The target is a DUF1835 domain-containing protein from Paenibacillaceae, possibly just one domain of it. The site combines helices with loops and offers hydrophobic side chains, charged groups and exposed backbone.

Target sequence: MLHIVNGDSVAEKLRQGIVQGDVLVWREAYPHGPVFLDPAAGGNRDIRARYLEQTMGIPYQEYLRNSEEQEKTLAGFHQYEEIILWFEHDLFDQTMLCFLLDWFSKQDLSKTKLSLLCIGEYPGIEPFRGLGQLSLEQMETLSGTWKSIGAQELELGQAFWQAYTSGAPELLQQLLSRDTSALPFAQEAFRLHLSRFPSII

The binder, a nanobody, starts as: QVQLVESGGGLVQAGGSLRLSCAASGITLSPLDNAWYRQDPGKQRALVARIDIFGSLDYDDSVKGRFTISRDNAKNTVHLQMNSLKPEDTAVYYCNAGYDNWGLDYWGQGTQVTVSS

Here is the predicted structure of the unmutated complex.
């Protein structure tokens, strides 16, 4: 089993034995800087690495090494019978989710089950800001509650990733007029992204 | 090089106000979570206030209604307005910027706040 997660706080709790298998932190910040349909193609990693070093202090060589390593781990997905995606409702997590759904939409998943845990609330926590707020015991209550990803989720994630990386807010706005219930947090997250373009909103 | 530099600490009478400032260089604050922590002698740092990348605010219960965190993106600064100060607010206050996804965790040197009765 492979668990792909949104950050170190979630990864640290999962590694304390509440789940079995390997843990991969998908390290990215797609809402910041130039974003590409295929982040691994050409000089795209270099462009992002330079931007993130200047704005977030991520060392250039560390971004390049990690980007290559996490993509290599992802490309080895077929060694796992099941992959669980752990993401939150916000724009950063929804863009990571849509990248992964686009990537997996192009893969042979006949021997690998893909599942999603994505929540926007937890009982007794108000406001809910993310999975990192959960105690180890609360995190354990989420084990096994993940939902299977099927063709509808893959198609919709691919569509969101293509529209998001196009740099054309109109394409994303058109997509938001569809039934997006297969990805229940995408509407609010990508509407927030559209609010960054005053001519549209 | 990444630096966070706090200012605005000092000695104040109970019921008074202080405004802490944190200036960042080598990074941009807006793509990161920004926070103020405080540390009592011999204790761990505790969250006082946080502003996330979306502008959502979180406060420790002991400071709600008295403290306000804000970010000035044009100046690349984060602030803590501290009103109705109490002797129990006496601590070293630290500016923090971070992003859990990349394990980013930047800290300032701290500024002393002392509230006299």
């Amino acid at each position: 089993m492979l668990h792909i997660v949104n950050g170190d706080s979630v990864a640290e709790k999962l590694r304390q034995g509440i789940v079995q298998g390997d843990v991969l932190v998908w390290r990215e910040a797609y809402p910041h800087g130039p974003v590409f349909l295929d982040p691994a193609a050409g000089g795209n990693r270099d462009i992002r690495a330079r931007y993130l070093e200047q704005t977030m202090g991520i060392p250039y060589q560390e971004y390049l090494r990690n980007s290559e390593e996490q993509e290599k781990t992802l490309a080895g997905f077929h060694q796992y019978e099941e992959i669980i995606l752990w993401f939150e409702h916000d724009l950063f997590d929804q863009t990571m989710l849509c990248f992964l759904l686009d990537w997996f939409s192009k893969q042979d998943l006949s021997k690998t089950k893909l599942s999603l845990l994505c929540i926007g609330e937890y009982p007794g926590i108000e406001p809910f800001r993310g999975l990192g707020q959960l105690s180890l015991e609360q995190m354990e209550t989420l084990s096994g509650t993940w939902k299977s990803i099927g063709a509808q989720e893959l198609e919709l994630g691919q569509a969101f990733w293509q529209a998001y990386t196009s740099g054309a807010p109109e394409l994303l706005q058109q997509l938001l007029s569809r039934d997006t219930s297969a990805l229940p947090f995408a509407q609010e997250a990508f509407r927030l992204h559209l609010s960054r373009f005053p001519s549209i909103i | 090089q990444v630096q966070l530099v706090e200012s605005g600490g000092g000695l104040v009478q109970a019921g008074g106000s202080l405004r802490l400032s944190c200036a960042a260089s080598g990074i941009t604050l807006s793509p990161l979570d920004n926070a103020w922590y405080r540390q009592d002698p011999g204790k761990q740092r505790a969250l006082v206030a946080r502003i996330d990348i979306f502008g959502s605010l979180d406060y420790d219960d002991s400071v709600k209604g008295r403290f306000t965190i804000s970010r000035d993106n044009a100046k690349n600064t984060v602030h803590l307005q501290m009103n109705s100060l109490k002797p129990e607010d006496t601590a070293v206050y630290y500016c923090n910027a971070g992003y859990d996804n990349w394990g980013l965790d930047y800290w300032g040197q701290g500024t002393q706040v002392t509230v006299s009765s």

Numbering is sequential along each chain. All structures and changes in binding here come from computation, not experiment. Each trial is compared with the parent sequence, the best design up to that point.

What does Y99W/L104A do in CDR3? The predicted effect is strongly negative. The binder's Tyr99 hydrogen-bonds to the backbone of target Glu28 and rests against Ala29, Met56 and Phe92, while its Leu104 covers target Met56 and Ile58. The variant has no reliable pose, so crowding by tryptophan and lost coverage with alanine are only possibilities.

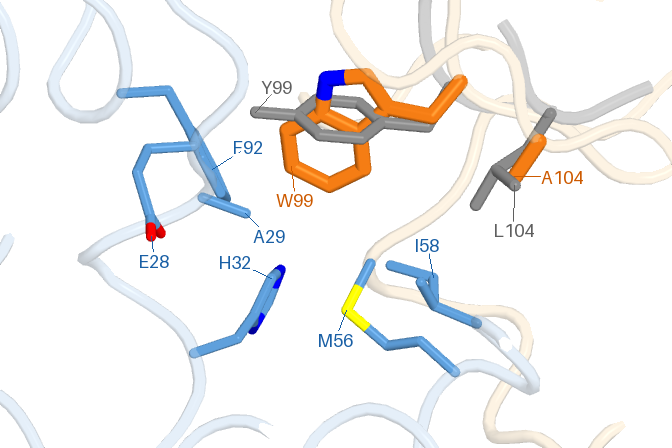
Y99W/L104A near target Ala29, Met56 and Ile58, with old side chains gray, new ones orange and target residues blue. In every panel, a dashed line is a polar contact in that particular model; the description keeps to bonds found in a majority of the models.

How does N101Y fare in the same loop? The modelled interface deteriorates sharply. The binder's Asn101 hydrogen-bonds to the backbone of target Asn6, Trp26 and Glu28. Tyrosine trades these bonds for contact with Asn6 and Phe92 and a bond to Asp93, and the binder's neighbouring Asp100 loses bonds too. A small amide appears to suit this backbone-lined spot better than a ring.

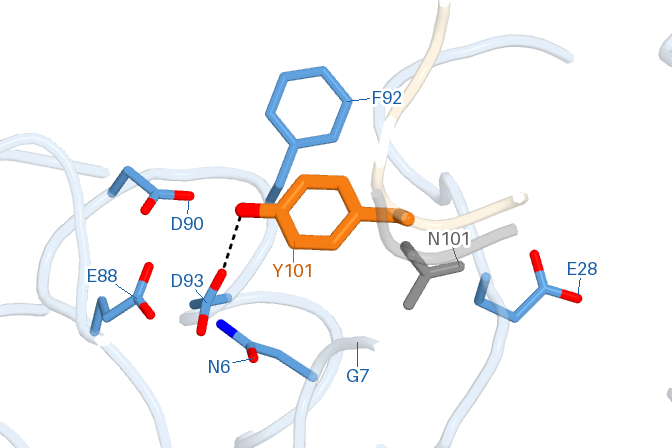
N101Y with target Asn6, Glu28, Phe92 and Asp93.

What follows from L32F/S56W, in CDR1 and CDR2? The modelled interface improves, and this becomes the parent sequence. Phe32 lies against target Met56, as leucine did. Where serine only grazed target Arg129, Trp56 leans on both Arg129 and Pro127, although the binder's Asp58 loses its contact with the arginine. Either larger side chain could account for the gain.

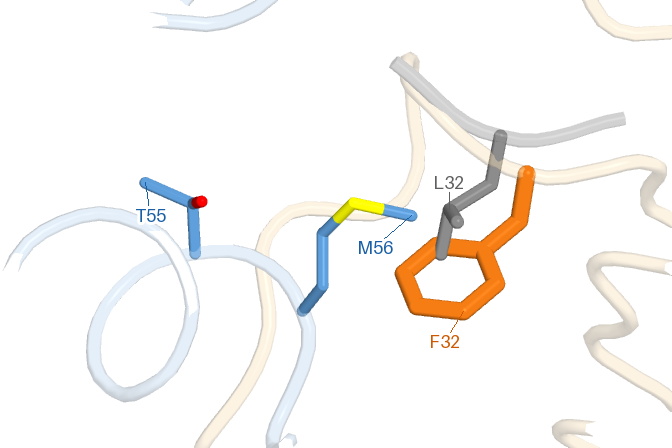
L32F beside target Thr55 and Met56.

What happens with D52Y/N101L? The predicted effect is large and negative. In CDR2, Tyr52 lies against and hydrogen-bonds to target Arg129, which aspartate scarcely reaches in the parent sequence. Leu101 still touches target Arg27 and Glu28, but its side chain cannot form hydrogen bonds, and the binder's Asp100 loses its bonds to target Asp8. These losses probably outweigh the new contact.

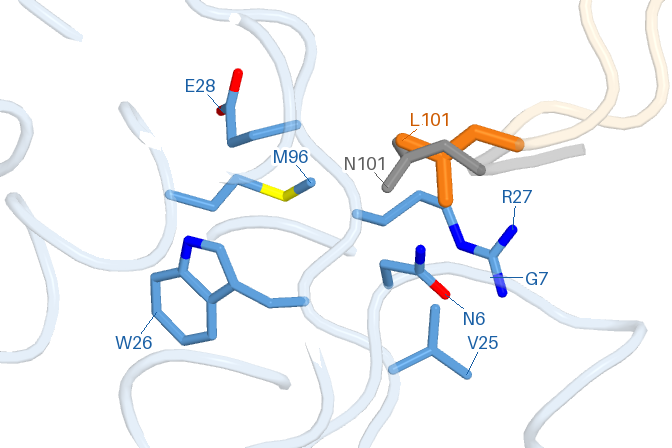
N101L among target Asn6, Trp26, Arg27 and Glu28.

How does the CDR3 pair N101S/G103V compare? The modelled interface deteriorates greatly. Val103 rests on target Asp8, which glycine only brushed, but Ser101 retains just the main-chain bond to target Arg27. Serine is polar, yet seems too short to replace the amide. Valine may also constrain the loop.

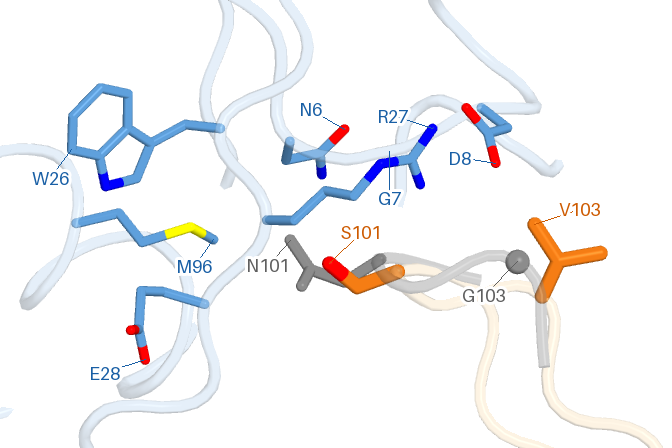
N101S/G103V near target Asn6, Asp8 and Arg27.

What comes of D100R/Y106L, also in CDR3? The predicted effect is strongly negative. The binder's Asp100 nestles against target Gly7, Asp8 and Ser9, hydrogen-bonding to the latter two, and its Tyr106 bonds to the backbone of target Met56 and Gly57. No dependable pose emerges for the variant, but arginine reverses the charge and leucine lacks a hydroxyl, so both sets of bonds are plausibly at risk.

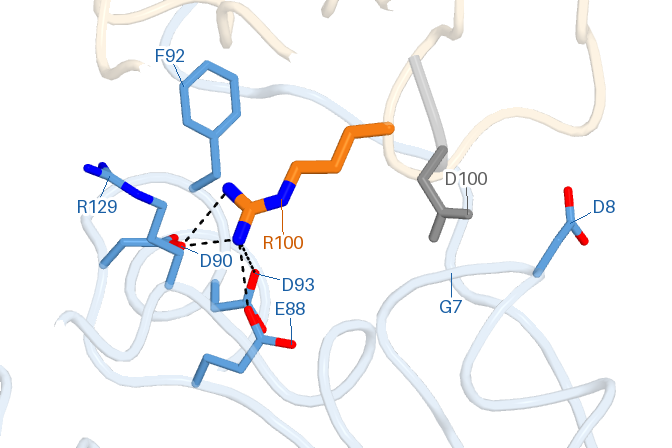
D100R with target Gly7, Asp8, Asp90 and Asp93.

Where does W56Y/W102E lead? The modelled interface deteriorates severely, leaving the pose uncertain. The binder's Trp56 lies on target Pro127 and Arg129, and its Trp102, in CDR3, spans target Arg27, Ile58, Glu62, Tyr63 and Asn66. Glutamate would cover less of that surface and bring a negative charge near Glu62. It is the likelier cause, though the pair cannot be separated.

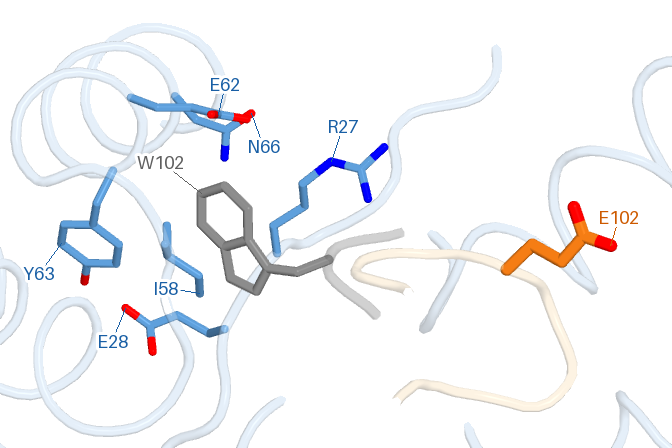
W102E laid onto the parent's pose, with target Arg27, Ile58, Glu62, Tyr63 and Asn66.

What is the effect of D52G/N101D? The predicted effect is negative. Gly52 gives up a marginal contact with target Arg129. Asp101 has almost the shape of asparagine, but loses the bonds to the backbone of target Asn6, Trp26 and Glu28 and sits near the like-charged Asp93. This suggests that the amide's ability to donate hydrogen bonds matters as well as its size.

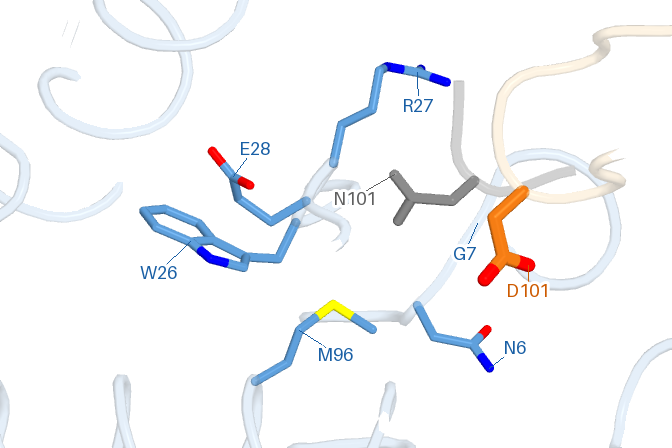
N101D near target Asn6, Trp26, Arg27 and Glu28.

How does the binder respond to F32L/Y99S? The modelled interface deteriorates. Leu32 now hardly reaches target Met56, and Ser99 has no stable contact where tyrosine covered target Ala29 and Met56. Nearby, the binder's Asp100 loses a bond to target Ser9. Both substitutions remove a ring from the methionine, a likely reason for the decline.

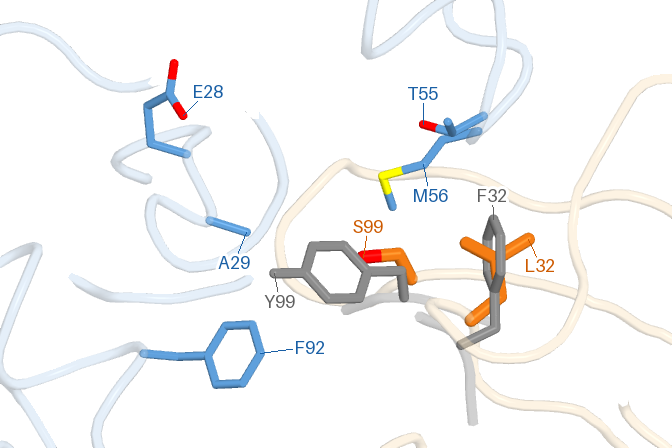
F32L/Y99S around target Ala29, Thr55 and Met56.

What does I27V/N101F bring? The predicted effect is heavily negative. In CDR1, Val27 keeps isoleucine's contact with target Met56 and adds Thr55. Phe101 touches target Asn6 but makes none of asparagine's hydrogen bonds, and the binder's Asp100 comes away from target Gly7 and loses its bonds to Asp8. The resemblance to N101Y points to position 101.

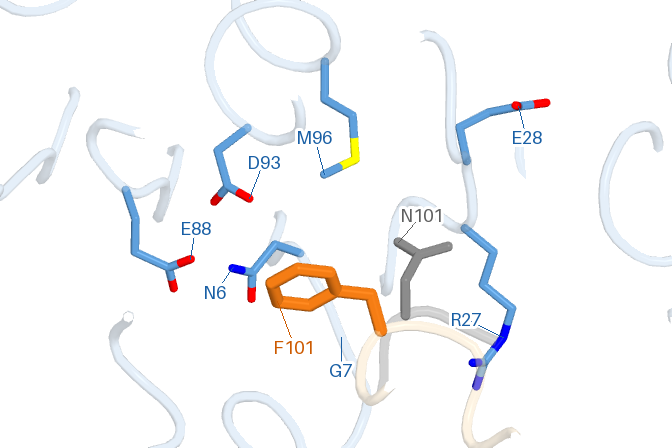
N101F with target Asn6, Gly7, Arg27 and Glu28.

What happens when F54K/Y106Q alters CDR2 and CDR3? The modelled interface deteriorates substantially. The binder's Phe54 rests on target Asp90 and Phe92, whereas lysine forms salt bridges with Glu88 and Asp90 and leaves Phe92. Gln106 loses tyrosine's bonds to the target backbone, and the binder's Leu104 slips off target Met56. The new charge pairs apparently cannot make up for these losses.

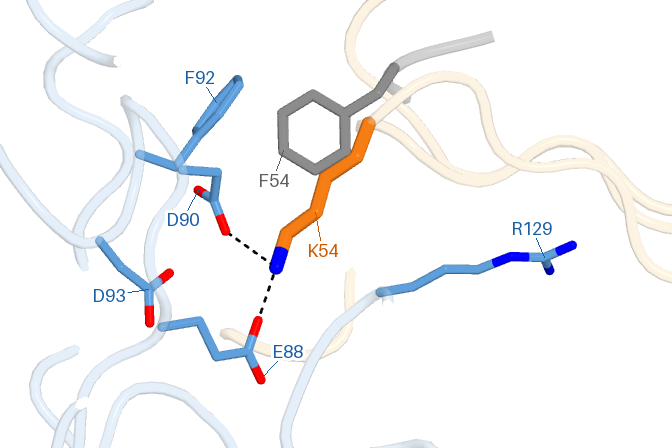
F54K near target Glu88, Asp90 and Phe92.

How does N101I do on its own? The predicted effect is strongly negative. Isoleucine keeps the main-chain bond and contact with target Arg27, but loses the bonds to Asn6, Trp26 and Glu28. The binder's Asp100 again loses its bonds to target Asp8, despite new contacts by its Tyr99 and Trp102. Asn101 thus seems both to bind the target and to position its neighbour.

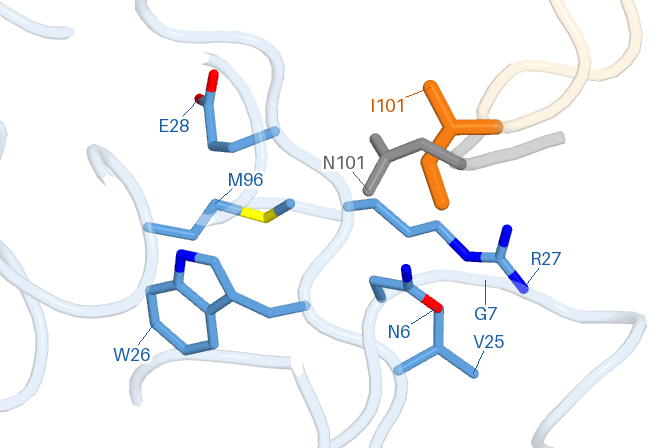
N101I among target Asn6, Trp26, Arg27 and Glu28.

What results from F54G/L104P? The modelled interface deteriorates drastically, and the binder cannot be placed with confidence. Glycine removes the ring that lay on target Asp90 and Phe92. Proline replaces the leucine covering target Met56 and Ile58 and may distort CDR3. Either change could be responsible.

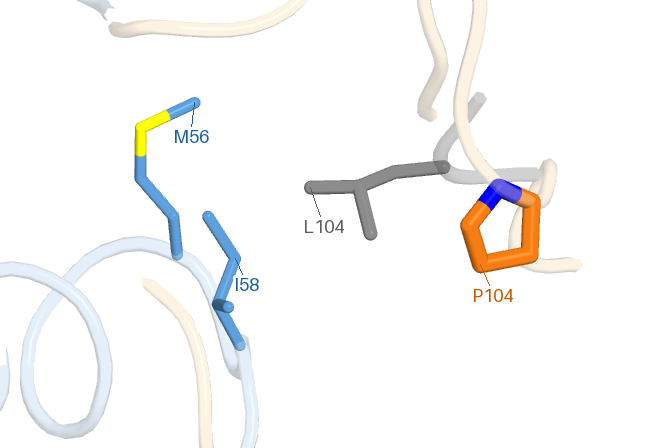
L104P laid onto the parent's pose, beside target Met56 and Ile58.

How does F54H/Y106S turn out? The predicted effect is large and negative. His54 preserves the contacts with target Asp90 and Phe92 and adds a hydrogen bond to Asp90. Ser106, however, no longer reaches the backbone of target Met56 and Gly57, and the binder's Trp102 loses target Glu62 and Asn66. The contacts make the loss of Tyr106 the more probable cause.

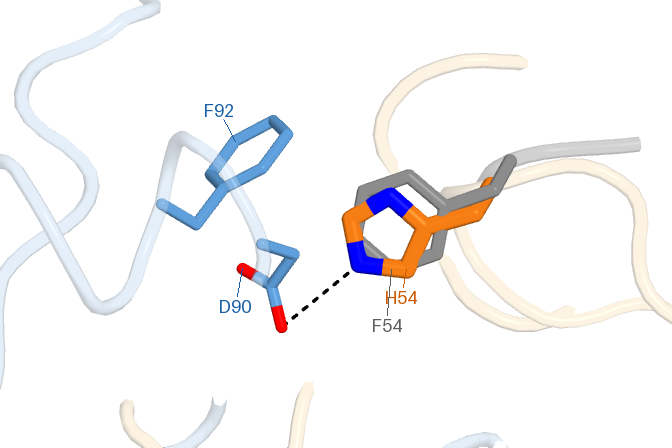
F54H with target Asp90 and Phe92.

What does T28I/W56G change? The predicted effect is positive, and the variant becomes the parent sequence. In CDR1, Ile28 keeps threonine's main-chain hydrogen bond with target Thr55 and also packs against that residue. Gly56 gives up tryptophan's contacts with target Pro127 and Arg129, so those appear dispensable. The added nonpolar contact may explain the gain, though neither substitution is tested alone.

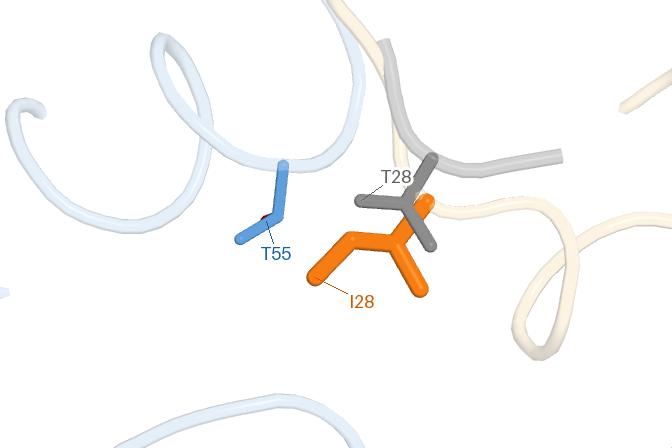
T28I beside target Thr55.

What does P31Y do in CDR1? The modelled interface improves, and this substitution is carried forward. The binder's Pro31 touches target His32 and Met56. Tyrosine keeps both, extends to target Thr55 and Tyr51, and hydrogen-bonds to Tyr51. The binder's Tyr99 loses a bond to the backbone of target Glu28, but the broader contact seems to outweigh that.

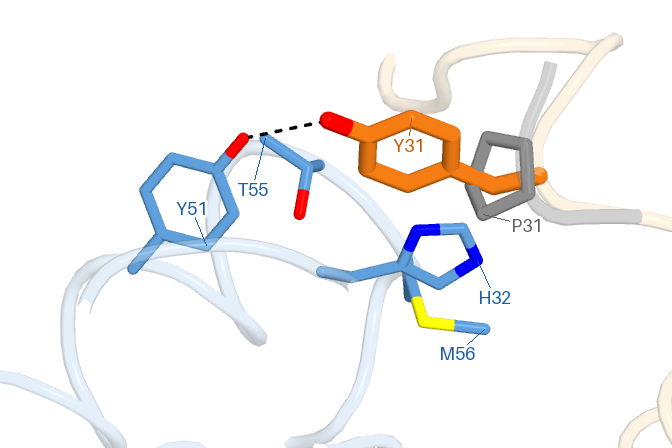
P31Y among target His32, Tyr51, Thr55 and Met56.

How does Y31T compare at that position? The predicted effect is negative, so tyrosine stays. Threonine touches target His32 and Met56 and forms hydrogen bonds with His32 and Thr55, and the binder's Tyr99 regains its bond to target Glu28. Yet threonine, like proline, falls short of target Tyr51, suggesting that the ring's reach is worth more than those bonds.

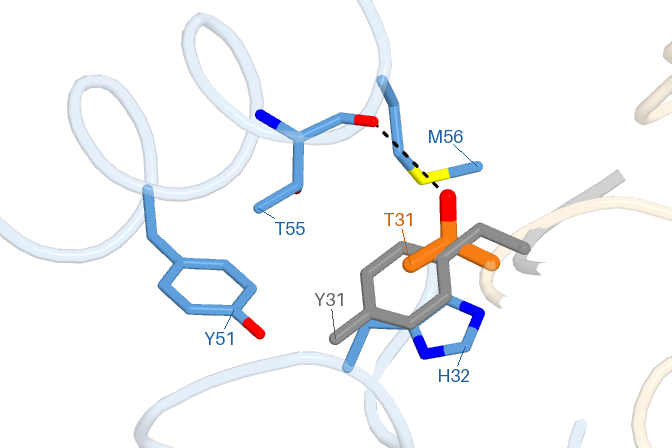
Y31T with target His32, Tyr51, Thr55 and Met56.

The best design overall carries T28I/P31Y/L32F/S56G relative to the start. Its modelled interface is greatly improved and is predicted with confidence.

Final sequence: QVQLVESGGGLVQAGGSLRLSCAASGIILSYFDNAWYRQDPGKQRALVARIDIFGGLDYDDSVKGRFTISRDNAKNTVHLQMNSLKPEDTAVYYCNAGYDNWGLDYWGQGTQVTVSS

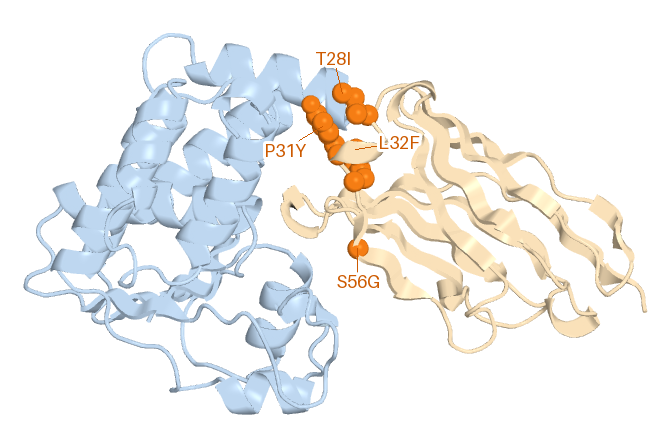
The final complex, with the target pale blue, the binder pale orange and side chains that differ from the start as orange spheres.

Against this target, the predictions favor a CDR3 that hydrogen-bonds to exposed backbone. The clearest preference is for Asn101, whose small amide meets target Asn6, Trp26 and Glu28. Every variant carrying an aromatic, aliphatic, shorter or acidic replacement fares worse. Paired substitutions also support keeping the binder's Asp100 at target Asp8 and Ser9, its broad Trp102 across target Arg27, Ile58 and Tyr63, and its Tyr106 reaching the backbone of target Met56.

Around that methionine, the predictions favor nonpolar and aromatic cover from the binder's Ile27, Phe32, Tyr99 and Leu104, with Ile28 on target Thr55 and Tyr31 extending to target Tyr51. In CDR2, they favor retaining Phe54 against target Phe92, although it is never changed alone, while binder position 56 needs no large side chain. Avoid shrinking the contacts around target Met56, introducing new charges into CDR3, or giving up its backbone hydrogen bonds for extra bulk.